Shaping a nanobody against a bacterial DUF86 protein

A leucine on one helix, with charged residues close by, marks the site where this nanobody meets its target, a bacterial DUF86 domain-containing protein. All structures and changes in binding described here come from computation, not experiment.

Target sequence: MLDKERIQERLKTILRERSLLTDFVGISFEEFNNDKNIHEYYGTLHHLQIALQAVLDISQHITSQLLLGRYKKNREVFPLLAKKKIITKEISNKMEKAIGARNIFVHQYEDVDPKEIYNIIQNNLSDFDEFVSQIDKFLQRSS

Starting nanobody sequence: DVQLQASGGGSVQAGGSLRLSCVASQNISGFFLLGWYRQVPGSQRERVALINFGITDYAGSVEGRFTISRDNAKNSIYLQMNNLKPEDSAVYYCRAIPQSSYWGQGTQVTVSS

This is the structural model for those sequences.
Amino acid sequence: MLDKERIQERLKTILRERSLLTDFVGISFEEFNNDKNIHEYYGTLHHLQIALQAVLDISQHITSQLLLGRYKKNREVFPLLAKKKIITKEISNKMEKAIGARNIFVHQYEDVDPKEIYNIIQNNLSDFDEFVSQIDKFLQRSS
Amino acid sequence: DVQLQASGGGSVQAGGSLRLSCVASQNISGFFLLGWYRQVPGSQRERVALINFGITDYAGSVEGRFTISRDNAKNSIYLQMNNLKPEDSAVYYCRAIPQSSYWGQGTQVTVSS
Repeated sequence: MLDKERIQERLKTILRERSLLTDFVGISFEEFNNDKNIHEYYGTLHHLQIALQAVLDISQHITSQLLLGRYKKNREVFPLLAKKKIITKEISNKMEKAIGARNIFVHQYEDVDPKEIYNIIQNNLSDFDEFVSQIDKFLQRSS
Repeated sequence: DVQLQASGGGSVQAGGSLRLSCVASQNISGFFLLGWYRQVPGSQRERVALINFGITDYAGSVEGRFTISRDNAKNSIYLQMNNLKPEDSAVYYCRAIPQSSYWGQGTQVTVSS
């Protein structure tokens, strides 16, 4: 049985954490990658990691409670959600890619390319918003 | 860029209520994330409330007192502020997220004790 309260708290977490990244939209890469802003840079990695973990937690919970299938890698949960039309294939593909990138954050902090983080912040934050919207719509129909 | 214009500020005594409005230059039905922010002179701008269609999030200091809503037919978002405190005094801004660095003039809210 879906724990709707748990899912809703994770959806709020996604919005809050991704909104904190909005402060970096529109700044230059030179400003973003400036050594005097190093604490802010690591903050962006942290916020992105929390948002992506919440996306993953929601997706795993739904997959497990609704018996949508088995998977080996965490990112494989998203095609299962898309097959059941809980999220679109487009959002599934975007989240698979984002979760793959997250594994690099966890294991190889020094190997993270600041340009890739910058590009995610400038161009991909709306993917979180669409995921939240699609999960919320799914919850409304499941009541 | 979409332009958003905030209004509805004013002076009110503590415990009072105000309703802020923000009108967009274009249809907001396609905006996945909208928000209200506030700033006291000399401080950084802080998040007050976010709305993603049906999901909302609030700063802890305003939770239970403020309500964000959207009306797509009027291209507007609102902030209902109840049980106002002097600490809520600030310039309030609305934003479609992500937005350019433009914040506009905002609307002043002043709460007297």

Residues are numbered sequentially along each chain, not by an antibody scheme. The leucine is target Leu15, and at the start it touches nanobody Leu33 in the CDR1 loop and Leu50, Asn52 and Ile55 in CDR2. Nearby, nanobody Asp57 forms a salt bridge with target Arg16, and nanobody Arg95, in CDR3, forms one with target Asp23. Each design is built on the current lead, the best sequence so far, and compared with it.

What happens when the starting nanobody takes Gly54Ser in CDR2 and Ile97Phe in CDR3? Predicted affinity rises sharply, and this design becomes the current lead. Gly54 only grazes target Asp136, whereas serine hydrogen-bonds to both Asp136 and Gln140. Ile97 rests against target Thr22, and the larger phenylalanine also reaches Arg18 and Ser19. Either the new polar bonds or the broader ring contact could account for the gain.

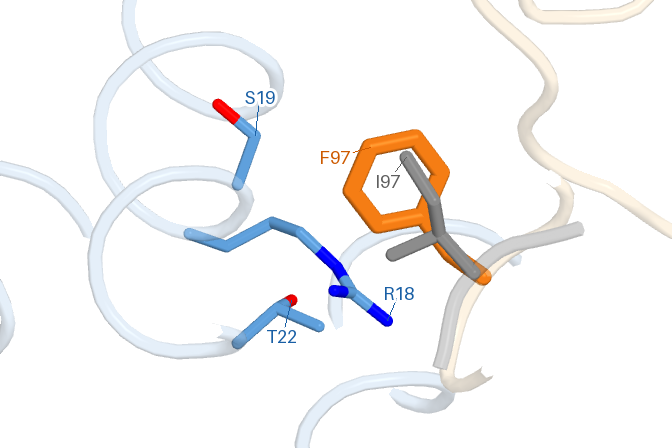
Ile97Phe is shown with the old side chain in gray, the new one in orange, and target Arg18, Ser19 and Thr22 in blue. Only one of the repeated predictions is pictured each time, with dashes for its possible hydrogen bonds; the discussion ignores those that don't recur across predictions.

How does Asn52Leu in CDR2 fare? Predicted affinity falls steeply, and the substitution is dropped. Asn52 lies against target Leu15 and Val132 and hydrogen-bonds to the backbone of Asp129. Leucine is similar in size, but its side chain cannot make that bond. This may be the cause, although the leucine design cannot be placed reliably on the target, so its contacts are unknown.

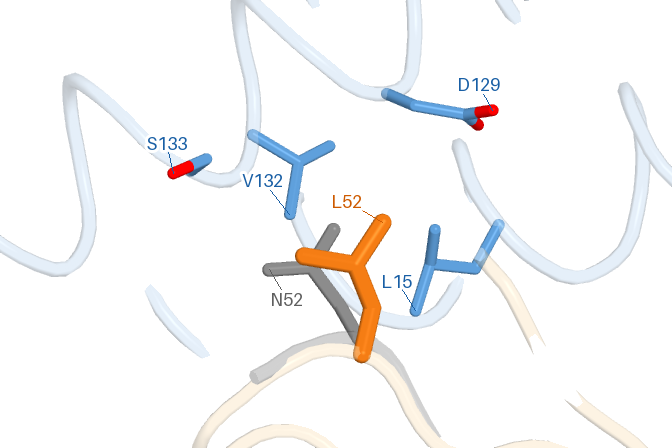
Asn52Leu is shown beside target Leu15, Asp129, Val132 and Ser133.

What does Leu33Pro do in CDR1? It brings a large fall in predicted affinity, so leucine stays. Leu33 touches target Leu15, Arg18 and Asp129, and proline no longer reaches Arg18. Contacts in CDR2 shift too: nanobody Phe53 gains target Asp136 and Gln140, while Ile55 loses target Leu15. Proline's short reach and constrained backbone may disturb how both loops sit.

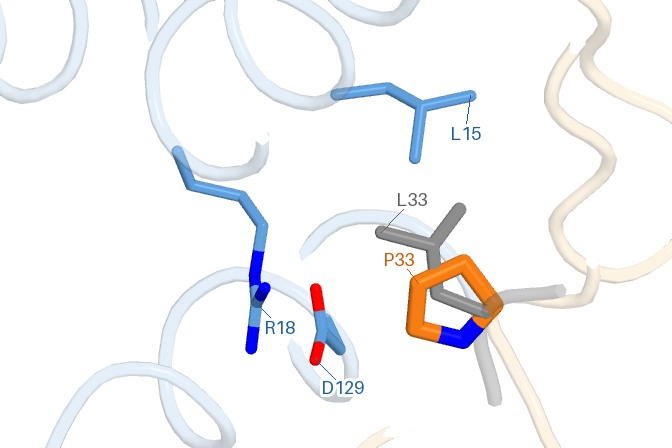
Leu33Pro is shown with target Leu15, Arg18 and Asp129.

What comes of pairing Leu50Ser in CDR2 with Phe97Tyr in CDR3? Predicted affinity falls far below that of the current lead, and neither is kept. Leu50 covers target Leu15 and Ser19, but the small, polar serine finds no lasting contact. Tyrosine holds target Thr22 and gives up Arg18 and Ser19. Nanobody Leu33 also loses target Leu15. Thinner packing along this helix is a likely cause, though the blame cannot be divided between the substitutions.

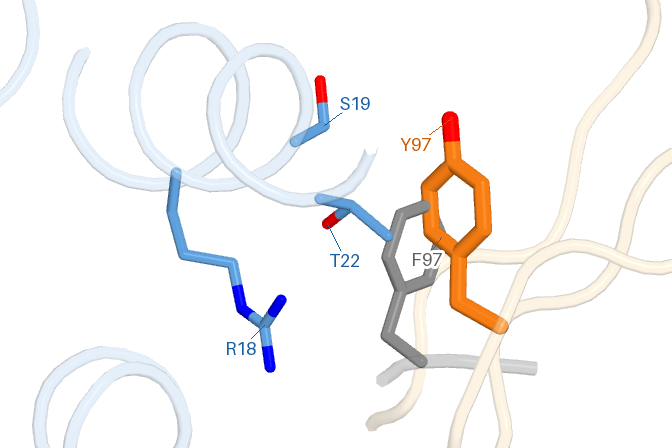
Phe97Tyr appears alongside target Arg18, Ser19 and Thr22.

How does the nanobody respond to Leu33Phe? Its predicted affinity falls heavily, and the current lead stands. The ring retains the leucine's partners and adds target Ser19. Elsewhere, however, nanobody Phe97 loses Ser19, Ile55 loses target Leu15, and Asp57 loses target Lys12. The bulkier residue seems to win its extra contact by displacing other parts of the interface.

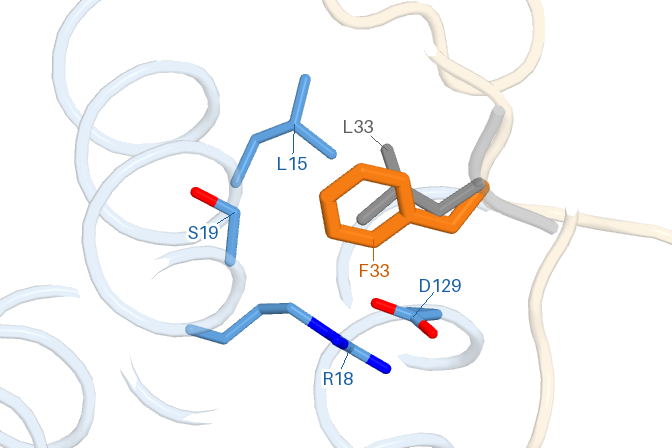
Leu33Phe is drawn with target Leu15, Arg18, Ser19 and Asp129.

What follows from Phe53Gly in CDR2? Predicted affinity rises greatly, making this design the current lead. Phe53 leans on target Ser133, while glycine only brushes Asp136, and nanobody Ser54 loses its hydrogen bond to target Gln140. These contacts do not explain the gain. Glycine may allow a more comfortable backbone turn or remove an awkward ring, but that is conjecture.

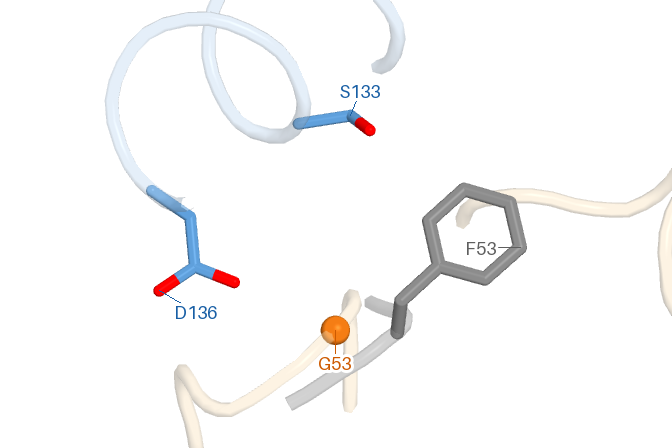
Phe53Gly is shown near target Ser133 and Asp136.

What if CDR2 takes Leu50Ile and Ile55Met together? The result is a large fall in predicted affinity, and both are discarded. Isoleucine at position 50 keeps target Leu15 but loses Ser19. Methionine at position 55 reaches target Gln8 while leaving Leu15 and Val132, and nanobody Phe97 loses target Arg18 and Ser19. Both substitutions preserve hydrophobic character, which suggests that this surface also selects for shape.

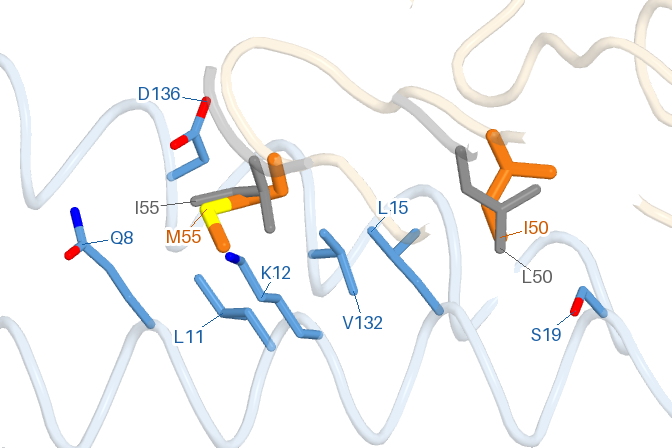
Leu50Ile and Ile55Met are shown among target Gln8, Leu11, Lys12, Leu15, Ser19, Val132 and Asp136.

Where do Asn52Ser and Ser54Pro take the design? Predicted affinity falls sharply, leaving the current lead in place. The shorter Ser52 still touches target Leu15 but loses Val132 and the bond to the Asp129 backbone. Ser54 hydrogen-bonds to target Asp136 through both backbone and side chain, whereas proline, with no amide hydrogen or hydroxyl, merely rests against it. Lost hydrogen bonding at either position could explain the result.

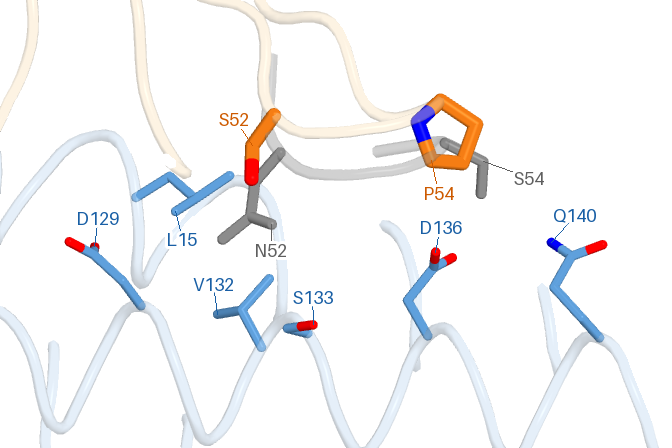
Asn52Ser and Ser54Pro appear with target Leu15, Asp129, Val132, Ser133, Asp136 and Gln140.

How do Asn52Gln and Thr56Tyr, both in CDR2, perform? Predicted affinity falls by a wide margin, and neither is carried forward. Glutamine preserves the asparagine's contacts, including the backbone bond, and position 56 only skims target Lys12 before and after. The losses lie in CDR1, where Phe32 leaves target Glu130 and Ser133, and Leu33 leaves target Asp129. The longer amide may push that loop away, though an effect of the tyrosine cannot be excluded.

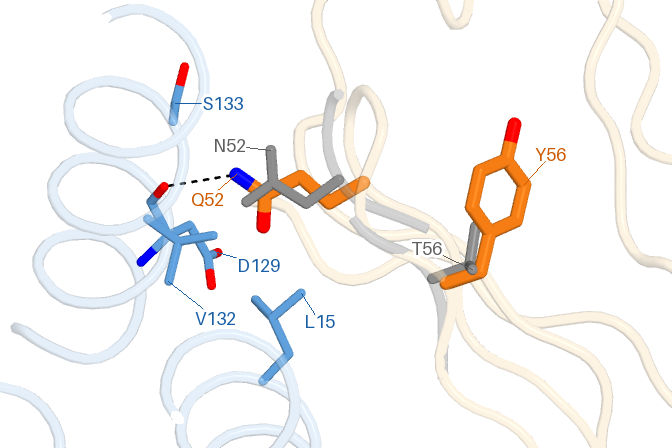
Asn52Gln and Thr56Tyr are drawn with target Leu15, Asp129, Val132 and Ser133.

What is the effect of Leu33Trp in CDR1 with Gln99Ser in CDR3? A steep fall in predicted affinity rules the pair out. Tryptophan keeps target Leu15 but trades Arg18 and Asp129 for Ser19 and Thr22, while nanobody Leu50 and Phe97 both lose Ser19. Gln99 has only a glancing contact with target Val25, and serine has no stable partner. The resemblance to Leu33Phe suggests crowding at position 33, although this design does not isolate it.

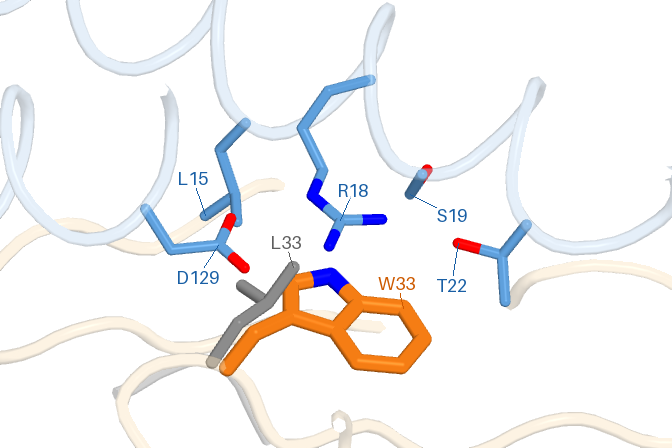
Leu33Trp is shown against target Leu15, Arg18, Ser19, Thr22 and Asp129.

What happens with Asp57Glu in CDR2 and Gln99Val in CDR3? Predicted affinity stays about the same, and the current lead is retained. Glutamate preserves the salt bridge to target Arg16 and the contact with Lys12, and adds packing against Leu15 and Arg16. Valine loses the faint touch on target Val25. Position 57 appears to accept either length of acidic side chain.

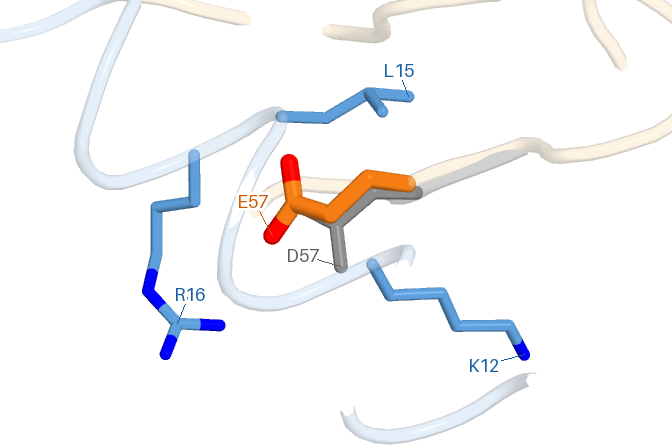
Asp57Glu appears beside target Lys12, Leu15 and Arg16.

How does CDR2 fare with Gly53Asn and Ser54Gly? Predicted affinity falls a long way, so Gly53 and Ser54 remain. Asparagine gains a hydrogen bond to target Asp136 and lies against Lys137. Glycine at position 54 keeps the backbone bond to Asp136 but loses the side-chain one. The cost may come from removing the hydroxyl, from restricting the backbone at position 53, or from both.

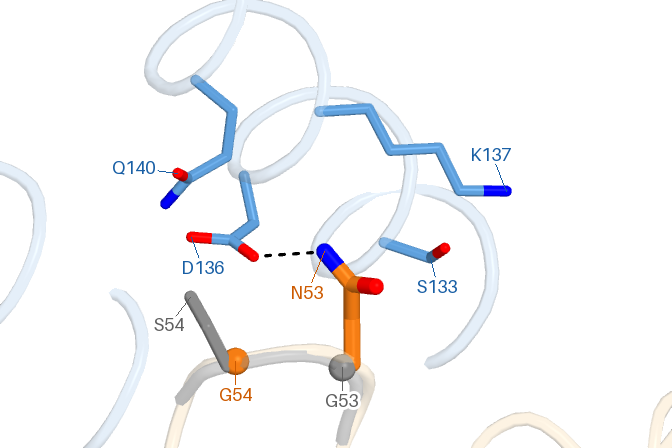
Gly53Asn and Ser54Gly are shown with target Ser133, Asp136, Lys137 and Gln140.

What does Ile55Val do in CDR2? It leaves predicted affinity essentially unchanged, and the current lead keeps isoleucine. Valine meets the same target residues: Leu11, Lys12, Leu15, Val132 and Asp136. Both side chains are hydrophobic and branch next to the backbone, which may let them fill this patch in much the same way.

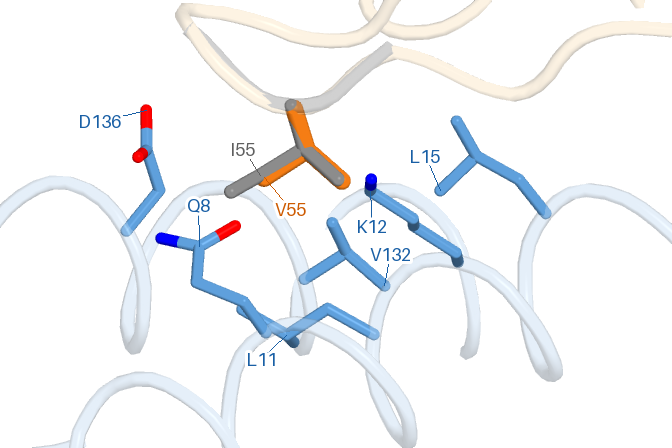
Ile55Val is drawn among target Gln8, Leu11, Lys12, Leu15, Val132 and Asp136.

What comes of Phe32Pro in CDR1 with Pro98Thr in CDR3? Predicted affinity rises, and this design becomes the current lead. Proline at position 32 keeps target Asp129 but gives up Glu130 and Ser133. Pro98 hardly reaches target Arg18, whereas Thr98 hydrogen-bonds to it through its own backbone. Neighboring Gln99 now bonds to the backbone of target Asn124 and nestles against Asn124 and Leu125. Removing proline may free CDR3 to settle onto the target, but neither substitution is tested alone.

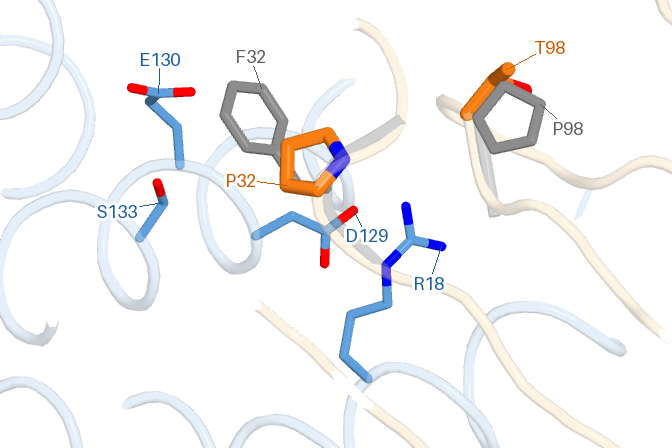
Phe32Pro and Pro98Thr appear with target Arg18, Asp129, Glu130 and Ser133.

How do Ser54Ile in CDR2 and Arg95Asn in CDR3 turn out? Predicted affinity falls sharply, and both are set aside. Isoleucine keeps the backbone bond to target Asp136 and touches Gln140, but lacks the serine's hydroxyl bond. Arg95 lies against target Thr22 and pairs with Asp23, while the shorter, neutral asparagine holds neither. Each substitution removes a polar link to a target aspartate, and either loss could matter.

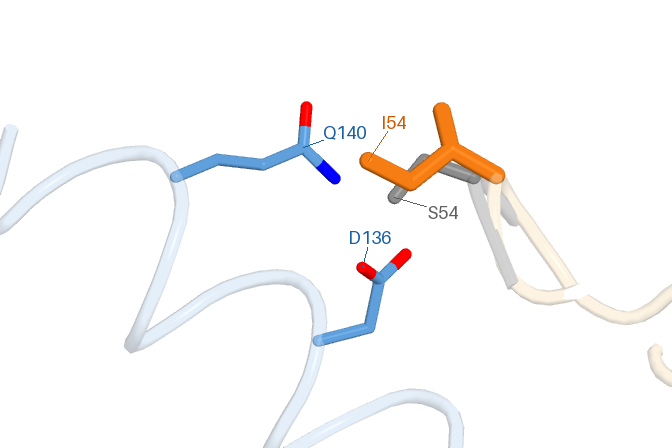
Ser54Ile is shown beside target Asp136 and Gln140.

The best design overall carries Phe32Pro, Phe53Gly, Gly54Ser, Ile97Phe and Pro98Thr. Its predicted affinity is far above that of the starting nanobody, and its interface is modelled with confidence.

Final nanobody sequence: DVQLQASGGGSVQAGGSLRLSCVASQNISGFPLLGWYRQVPGSQRERVALINGSITDYAGSVEGRFTISRDNAKNSIYLQMNNLKPEDSAVYYCRAFTQSSYWGQGTQVTVSS

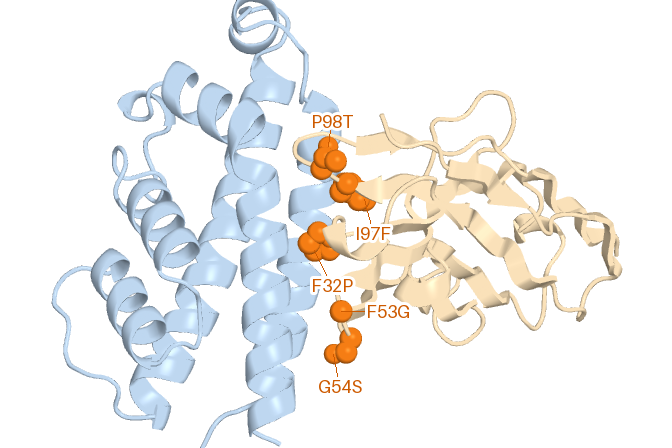
The whole final complex is shown with the target in pale blue, the nanobody in pale orange, and the side chains that differ from the start as orange spheres.

Against this target, the predictions favor closely fitted aliphatic side chains around target Leu15: leucine at nanobody positions 33 and 50, and isoleucine or valine at 55. In CDR2 they also favor Asn52 for its bond to the backbone of target Asp129, glycine at 53, and Ser54 facing target Asp136. The preferred designs keep an acidic residue at 57 opposite target Arg16, and Arg95 opposite target Asp23.

In CDR3, the favored arrangement lays Phe97 across target Arg18, Ser19 and Thr22, bonds the Thr98 backbone to Arg18, and lets Gln99 hydrogen-bond to the target backbone between Ile121 and Ser126. Pro32 accompanies it in CDR1. The evidence is most direct at nanobody positions 33, 52, 53 and 55, where substitutions are tested singly. The predictions argue against aromatic residues or proline at 33, replacing Asn52, restoring bulk at 53, and combinations that thin the packing around target Leu15 or give up the bonds made by nanobody Ser54 and Arg95.